Varying a minibinder against a UspA domain-containing protein

The target is a UspA domain-containing protein from Eubacteriaceae: MKKILIPVDGSEYSDKALESGKKLAKAFDSKVILVHVKDVRFPLYPYEPGNVVDMGSTLQQLVDAAGTHSQKILDKSKEYFADMIDSVETIELEGDPANRLIKFINENDDIDLVIMGSVGISGGIQSFILGSVTNKVLHHIKKPVMVVR

The starting minibinder, and first working design, is: MEVRIEIDGKVLEDGSARLEEKDGKYYLILRDKDGELVLELTKEEYEAIKAFVAYFPPENPELMFALPEVGLEVKFFFEDGKLVVAVREIEQ

Computed backbone of the complex, before any changes:
């Protein structure tokens, strides 16, 4: 158990994954990667074709806000590991959370375990039912996933 | 430690589970009195099971992985001091 990946989104579910991940990392002297996927997929604005809107400036403001939010999430998550900070790395990715995590994990074969919260979206959980991101990651990677509820 | 094995929600009578490494390959072997189910694992899955069993996390998490070549999903968790190994078919 040399390297543990913990995706974070600032929710209480990812915070529970941080707690379990820290305990496990201390027990095995593991390195920890904290990953946030900045989702910049913006919805179409409700406007008519030909409307004069400065989409460049509006898009830039949304990108900047997403970057600030992402950094706050990573900073908060990193503070949880303050007593082992030399073993922690933070990474910001951009794109669809599930697909980008899958790509990152498949590109980094030295990851031994992924630790995720059971729910990253609204709704309750049945025995084998997971949040959409967690479920997609589980079924598209070749690494074990520890799910924290 | 007692182990309970569930396959598609049904508890195996007199079930046992073990890990086996043979010829550089890794296996989870689930048995009852009538036979056994042999599941090939990745090294990461094998080592994660060993770590999970040896370290009982206080939050009671679940260790999960998919075995798409055989269409199965495996889950390890603790319930009432027992290690539970639950196996089911991957839906869809």
């Amino acid at each position: 158990m040399k390297k543990i990946l913990i995706p974070v989104d600032g929710s209480e579910y990812s915070d529970k994954a941080l707690e379990s991940g820290k305990k496990l990392a201390k027990a095995f002297d593991s390195k920890v990667i904290l990953v946030h996927v900045k989702d910049v997929r913006f919805p179409l604005y409700p406007y008519e074709p030909g409307n004069v809107v400065d989409m460049g400036s509006t898009l830039q403001q949304l990108v900047d806000a997403a970057g600030t939010h992402s950094q706050k999430i990573l900073d908060k998550s990193k503070e949880y590991f303050a007593d082992m900070i030399d073993s922690v790395e933070t990474i910001e990715l951009e794109g669809d959370p599930a697909n980008r995590l899958i790509k990152f994990i498949n590109e980094n074969d030295d990851i031994d375990l992924v630790i995720m919260g059971s729910v990253g979206i609204s709704g309750g959980i049945q025995s084998f039912i997971l949040g959409s991101v967690t479920n997609k990651v589980l079924h598209h990677i070749k690494k074990p996933v520890m799910v924290v509820r | 430690m007692e182990v309970r094995i569930e396959i598609d929600g049904k508890v195996l009578e007199d079930g046992s589970a073990r890990l086996e490494e043979k010829d550089g390959k890794y296996y989870l072997i689930l048995r009852d009195k009538d036979g056994e189910l042999v599941l090939e694992l990745t090294k990461e899955e094998y080592e994660a099971i060993k770590a999970f069993v040896a370290y009982f996390p206080p939050e009671n998490p679940e260790l999960m992985f998919a075995l798409p070549e055989v269409g199965l999903e495996v889950k390890f968790f603790f319930e009432d001091g027992k290690l539970v190994v639950a196996v089911r078919e991957i839906e869809q």

Nothing here is measured in a laboratory; structures and binding outcomes alike are computed predictions.

What happens with Pro68→Lys, in a binder loop where the proline makes no lasting contact with the target?

Result: Computed binding goes down sharply, and the binder has no reliable placement. Lost contacts cannot explain this; perhaps the rigid proline holds the loop in shape.

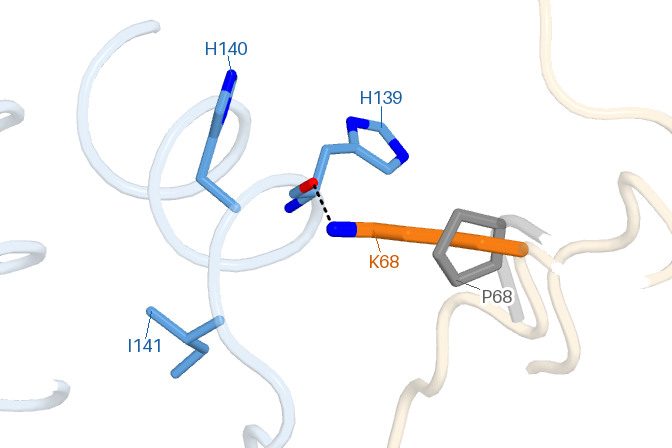
Pro68→Lys near target His139, His140 and Ile141, with the old side chain gray, the new one orange and target residues blue. Dashes in these pictures mark polar contacts in a single prediction; the description keeps to bonds found in a majority of the models.

How does the binder fare with Glu59→Met and Met64→Ile? Loop residue Glu59 forms a salt bridge with target Lys23. Met64, in strand 5, rests against target Phe128, Leu130, Leu138 and Val147 and pairs its backbone with Val145.

Result: Predicted affinity is far lower, with no dependable pose. Losing the salt bridge or crowding the strand with branched isoleucine could be responsible.

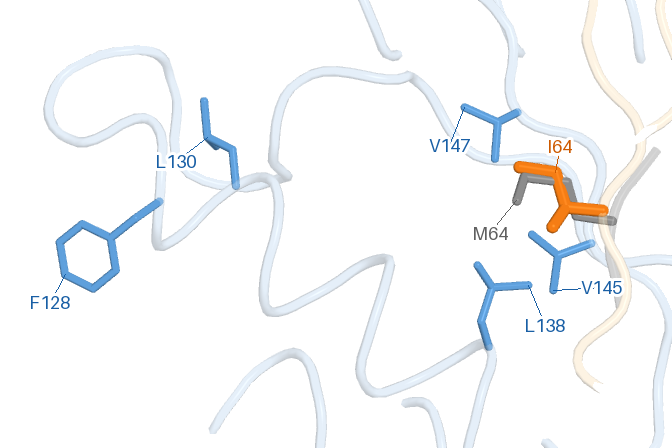
Met64→Ile among target Phe128, Leu130, Leu138, Val145 and Val147.

What about Glu62→Lys with Glu73→Asp? In strand 5, Glu62 forms a backbone hydrogen bond with target Val147 and a salt bridge with Arg149. In strand 6, Glu73 touches target Phe128 and hydrogen-bonds to His139.

Result: The modelled interaction gets weaker, and its geometry is uncertain. Lysine may repel target Arg149, while the shorter aspartate may fall short of His139.

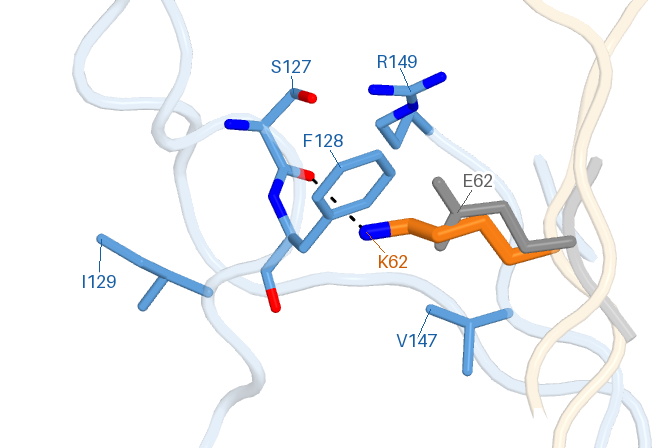
Glu62→Lys beside target Phe128, Val147 and Arg149.

What follows from Tyr55→Val, Leu63→Tyr and Arg88→Lys together? Tyr55, in helix 1, lies against target Leu24, Ala27 and Phe28. Leu63, in strand 5, meets target Met146, and Arg88, in strand 7, meets target Phe128.

Result: This variant is a much poorer predicted binder and cannot be placed with confidence. Valine probably covers less of the target helix than tyrosine, though any of the substitutions could contribute.

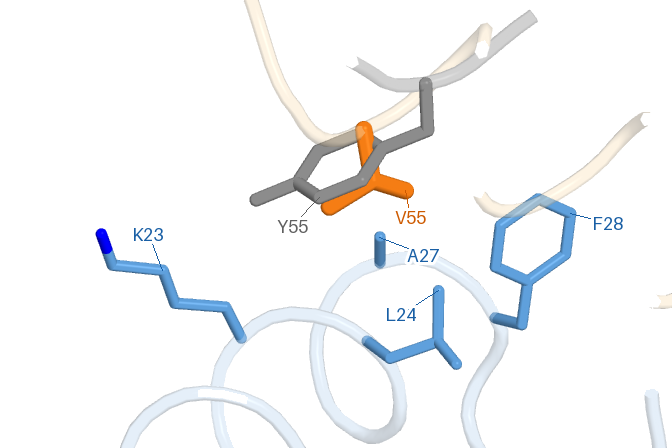
Tyr55→Val facing target Lys23, Leu24, Ala27 and Phe28.

Does Glu44→Ile help or hurt? This helix 1 glutamate touches target Pro144 and forms a salt bridge with Lys143, but also sits against the target's negatively charged Asp112.

Result: Computed binding goes down. Isoleucine still touches target Asp112 and Pro144, but the salt bridge disappears and binder Glu45 loses contact with Pro144. Relieving the repulsion apparently does not repay the lost polar bond.

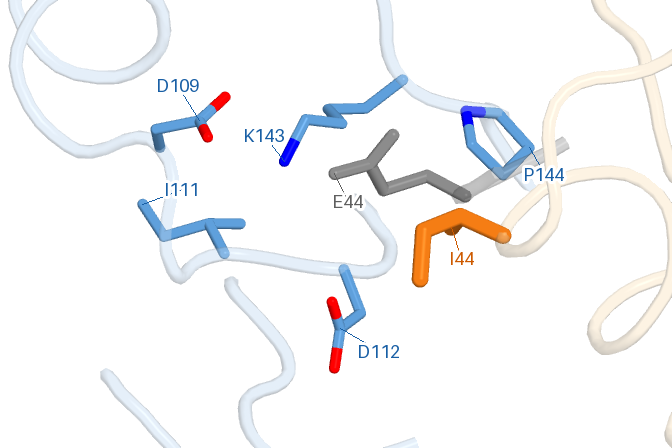
Glu44→Ile near target Asp112, Lys143 and Pro144.

And if Glu44→Arg comes with Glu45→Ile and Met64→Leu? Glu44 lies by target Asp112 and Lys143, its helix neighbour Glu45 touches target Pro144, and Met64 occupies the hydrophobic patch around target Leu138.

Result: Predicted affinity is higher, and this becomes the working design. Arg44 forms a salt bridge with target Asp112 and hydrogen-bonds to the backbones of Asp109 and Ile111, despite the positive Lys143 nearby. Ile45 still touches target Pro144, and Leu64 keeps methionine's contacts except target Phe128. Arginine's fit to the acidic loop is a plausible cause, but it is not isolated here.

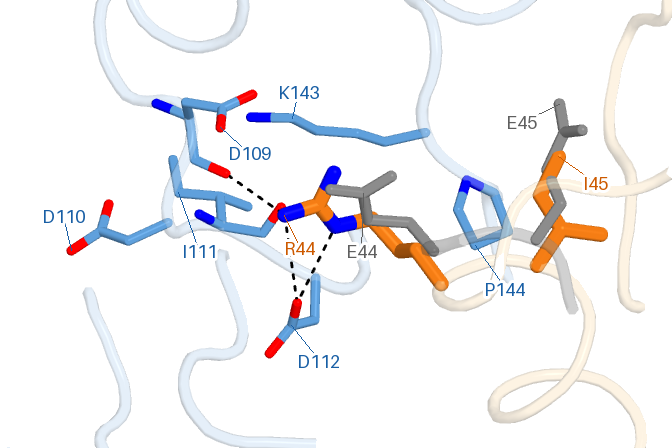
Glu44→Arg and Glu45→Ile by target Asp109, Ile111, Asp112, Lys143 and Pro144.

What does Phe65→Gln do in strand 5, where the ring leans on target Pro144?

Result: The modelled interaction gets much weaker, with no settled pose. A flexible polar chain probably cannot replace the ring's hydrophobic packing.

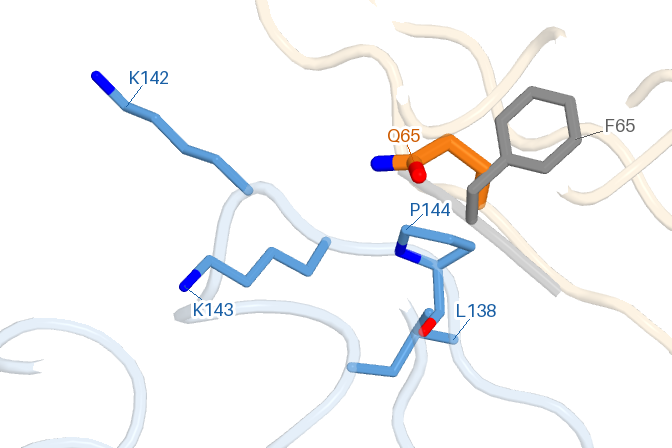
Phe65→Gln near target Leu138, Lys142, Lys143 and Pro144.

How about Phe65→Tyr, which adds a hydroxyl to that same ring beside target Pro144?

Result: Computed binding again drops steeply. Tyrosine still meets Pro144, while binder Arg44 loses its packing against target Ile111. These contacts hardly explain so large a loss; the site may not tolerate a polar group.

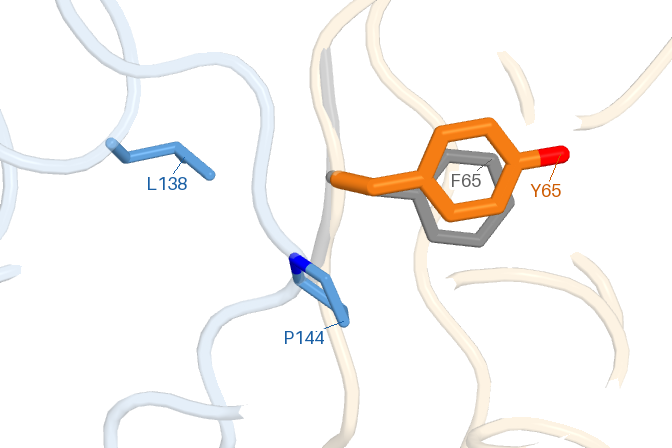
Phe65→Tyr beside target Leu138 and Pro144.

What is the effect of Arg44→Met, where arginine bonds to target Asp112 and the neighbouring loop backbone?

Result: Predicted affinity is lower. Methionine lies against target Ile111, Asp112, Lys143 and Pro144, as arginine does, but forms neither the hydrogen bonds nor the salt bridge. This suggests that polar bonding matters here beyond simple packing.

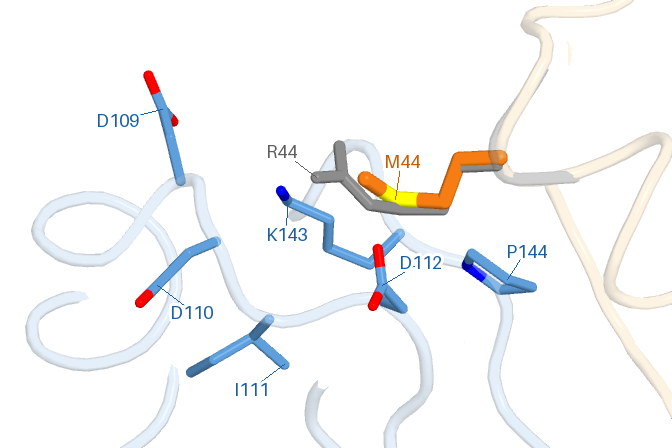
Arg44→Met among target Ile111, Asp112, Lys143 and Pro144.

Where do Arg4→Met, Phe56→Leu and Leu63→Tyr lead? Arg4, in strand 1, has no regular target partner. Loop residue Phe56 touches target Ser20, Leu24 and Met146, and Leu63 also meets that methionine.

Result: They give a far poorer predicted binder whose position is unresolved. Leu63→Tyr is shared with an earlier large loss, so its bulk is suspect, but the missing Phe56 ring could matter too.

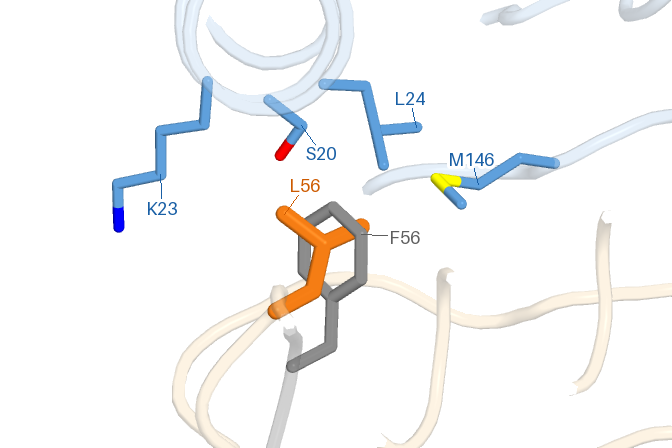
Phe56→Leu near target Ser20, Lys23, Leu24 and Met146.

What comes of Pro61→Asn, at the start of strand 5, where proline rests on target Met146?

Result: Computed binding goes up greatly, and the substitution joins the working design. Asn61 retains the Met146 contact and hydrogen-bonds to target Ser20. Binder Asn60 now pairs its backbone with target Arg149, and Arg44 gains a salt bridge to target Asp109, although binder Arg44, Ile45 and Tyr55 give up some contact elsewhere. Removing proline may let the strand pairing extend while the amide adds a polar anchor.

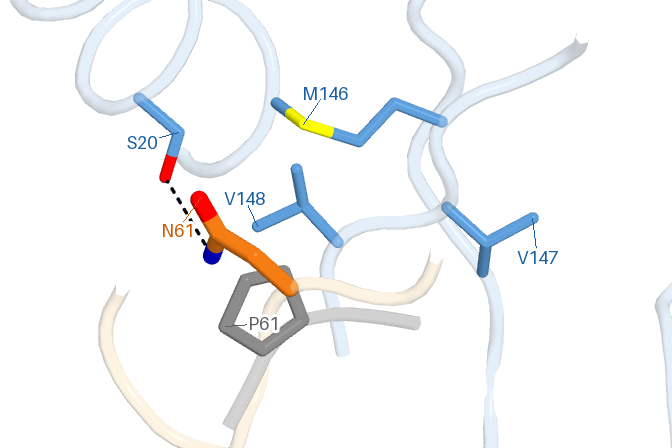
Pro61→Asn beside target Ser20, Met146, Val147 and Val148.

How do Gly15→Ser, Ala66→Ser and Pro68→Lys compare? Loop residues Gly15 and Pro68 have no consistent target contacts, and Ala66, in strand 5, only grazes target Leu138 and His139.

Result: Predicted affinity is much lower. Ser66 and Lys68 hydrogen-bond to the backbones of target Leu138 and His139, respectively, but among other shifts binder Phe52 leaves target Met146 and binder Ile90 leaves His139. New bonds may not compensate for disturbing loops shaped by glycine and proline.

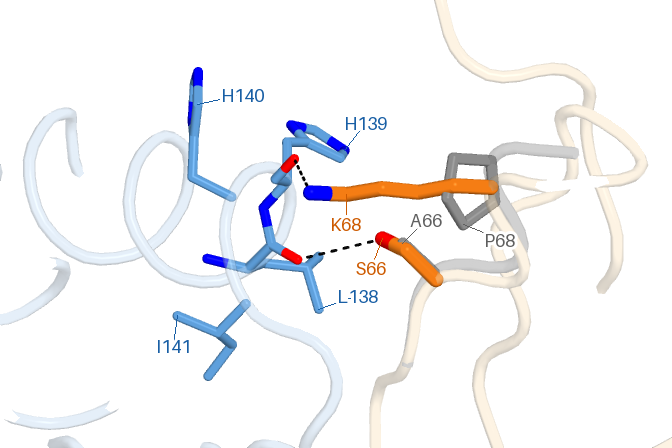
Pro68→Lys and Ala66→Ser near target Leu138, His139, His140 and Ile141.

What if the substitutions are Ile45→Glu, Tyr55→Asp and Leu64→Trp? Ile45 just brushes target Pro144, Tyr55 covers target Lys23, Leu24, Ala27 and Phe28, and Leu64 nestles among target Leu130, Leu138 and Val147.

Result: The modelled interaction gets far weaker, and no trustworthy arrangement emerges. Aspartate would put charge on a largely hydrophobic surface and tryptophan may be too large, but their effects cannot be separated.

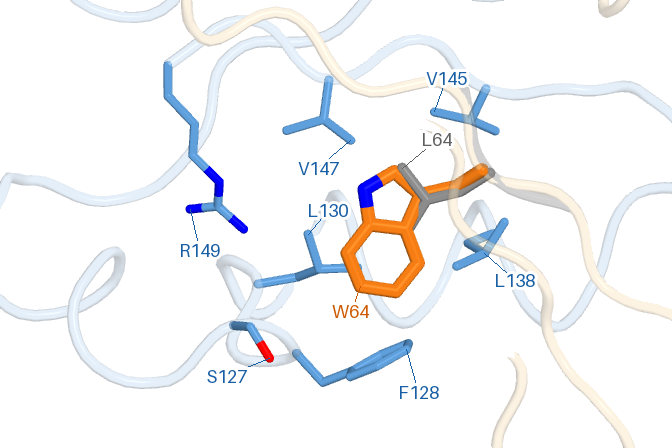
Leu64→Trp among target Phe128, Leu130, Leu138, Val145 and Val147.

Does Ala54→Lys matter, at a helix 1 position with no persistent target contact?

Result: Computed binding falls a long way. Lysine finds no steady partner either, and the small shifts elsewhere, mostly added packing, do not explain the loss.

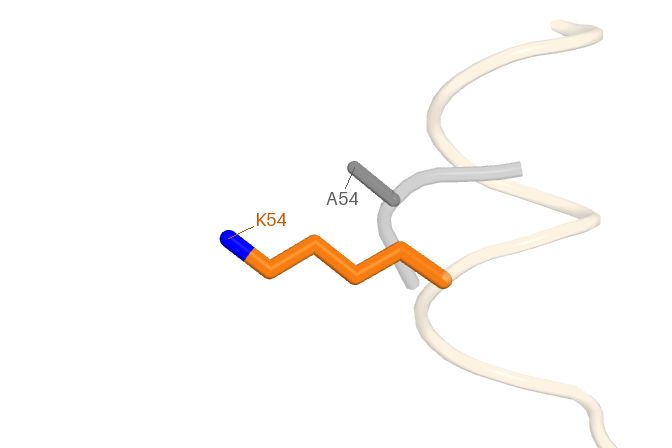
Ala54→Lys, with no target residue close enough to be drawn.

What about Arg4→Glu in strand 1 with Leu72→Lys in strand 6, where neither original residue steadily touches the target?

Result: The variant is a better predicted binder, and both substitutions enter the working design. Glu4 reaches target Ile125, Lys72 has no steady target contact, and binder Arg44 regains its packing against target Ile111. The added loop contact may help, though neither substitution can be credited alone.

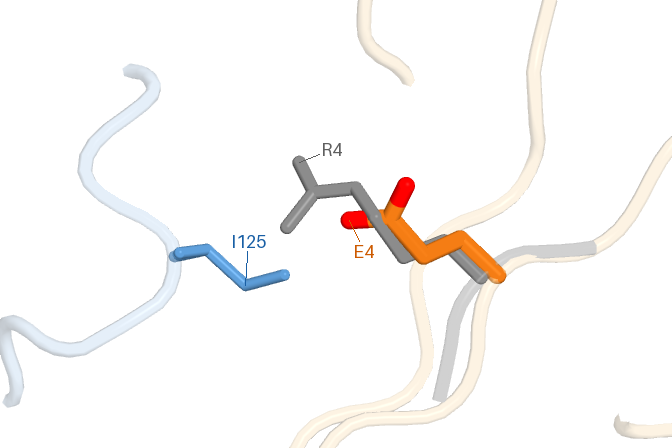
Arg4→Glu beside target Ile125.

How does the binder respond to Thr42→Ser and Ala51→Arg? Loop residue Thr42 skims target Lys142, and Ala51, in helix 1, sits against target Phe28.

Result: Predicted affinity is essentially unchanged, so the working design stays. Ser42 has no regular partner, while Arg51 touches target Met1 as well as Phe28. Binder Arg44 loses its packing on target Ile111, so small gains and losses may cancel.

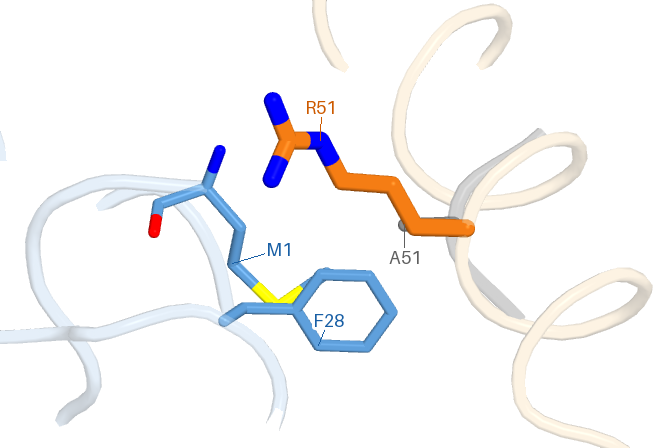
Ala51→Arg facing target Met1 and Phe28.

What does Arg44→Tyr bring, given that arginine now forms salt bridges with target Asp109 and Asp112 and hydrogen-bonds to that loop's backbone?

Result: Computed binding holds about level, and arginine is retained. Tyrosine hydrogen-bonds to the backbone of target Asp109 and touches Lys143, while binder Thr42 gains a bond to the backbone of target Lys142. These contacts appear to make up for the salt bridges.

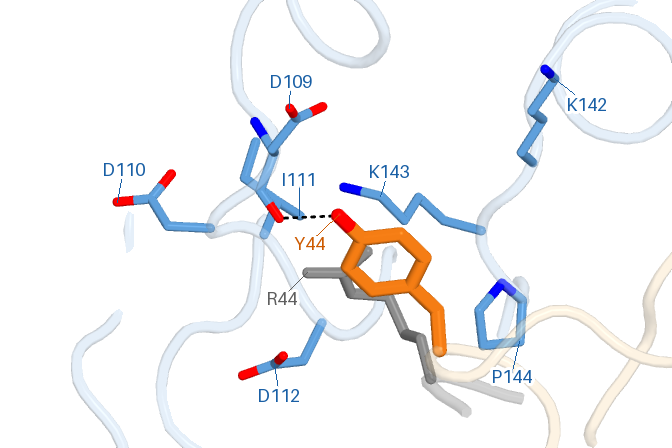
Arg44→Tyr near target Asp109, Asp112, Lys142 and Lys143.

What happens with Glu4→Asp, Leu63→Asn and Arg88→Ile? Glu4 touches target Ile125, Leu63 lightly contacts target Leu113 and Pro144 through Met146, and Arg88 lies on target Phe128.

Result: The modelled interaction gets much weaker, leaving the pose in doubt. Asparagine may suit its hydrophobic surroundings poorly, and the shorter side chains at binder positions 4 and 88 may miss the target loop.

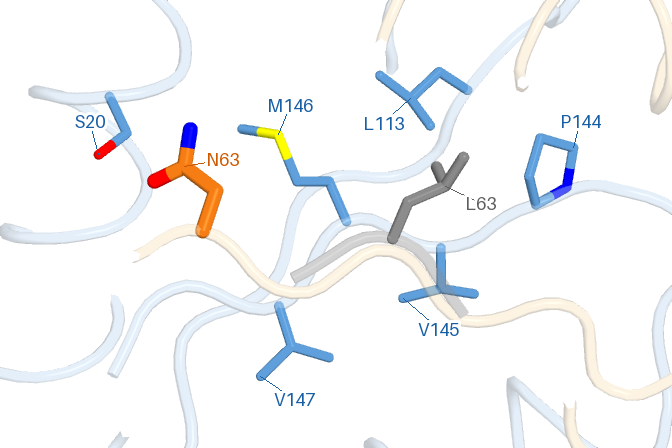
Leu63→Asn, laid onto the earlier design's pose, near target Leu113, Pro144, Val145 and Met146.

The best design overall carries Arg4→Glu, Glu44→Arg, Glu45→Ile, Pro61→Asn, Met64→Leu and Leu72→Lys. Its predicted affinity is far higher than the starting design's, and its interface is confidently modelled.

Its sequence is: MEVEIEIDGKVLEDGSARLEEKDGKYYLILRDKDGELVLELTKRIYEAIKAFVAYFPPENNELLFALPEVGKEVKFFFEDGKLVVAVREIEQ

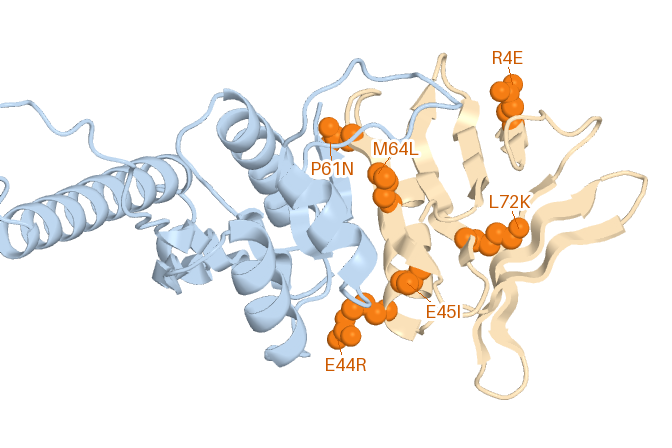
The whole final complex, with the target pale blue, the binder pale orange and side chains that differ from the start as orange spheres.

What, then, does this target want? The predictions favor a binder strand whose backbone, at positions 60, 62 and 64, pairs with target Arg149, Val147 and Val145. Along it they favor asparagine over proline at 61, reaching target Ser20, and phenylalanine at 65, against target Pro144. Binder Glu62 opposite target Arg149, and leucines at 63 and 64, also appear suitable, though that evidence comes from combined substitutions.

Around the strand, the predictions favor a long hydrogen-bond donor at binder position 44, arginine or tyrosine, facing the target's acidic loop. Aromatic binder residues Phe52 and Tyr55 cover target Met146 and the helix bearing Leu24 and Phe28. Binder Glu73, Lys75, Ala86 and Arg88 surround target Phe128, while binder Glu4, Glu6, Phe77 and Val84 meet target Ile125.

The predictions argue against purely hydrophobic side chains at binder position 44, polar groups at 65, and lysine at 54 or 68, even though the original residues at those last two sites make no steady target contact. Less certainly, they discourage bulky rings at 63 or 64 and the removal of rings at 55 or 56.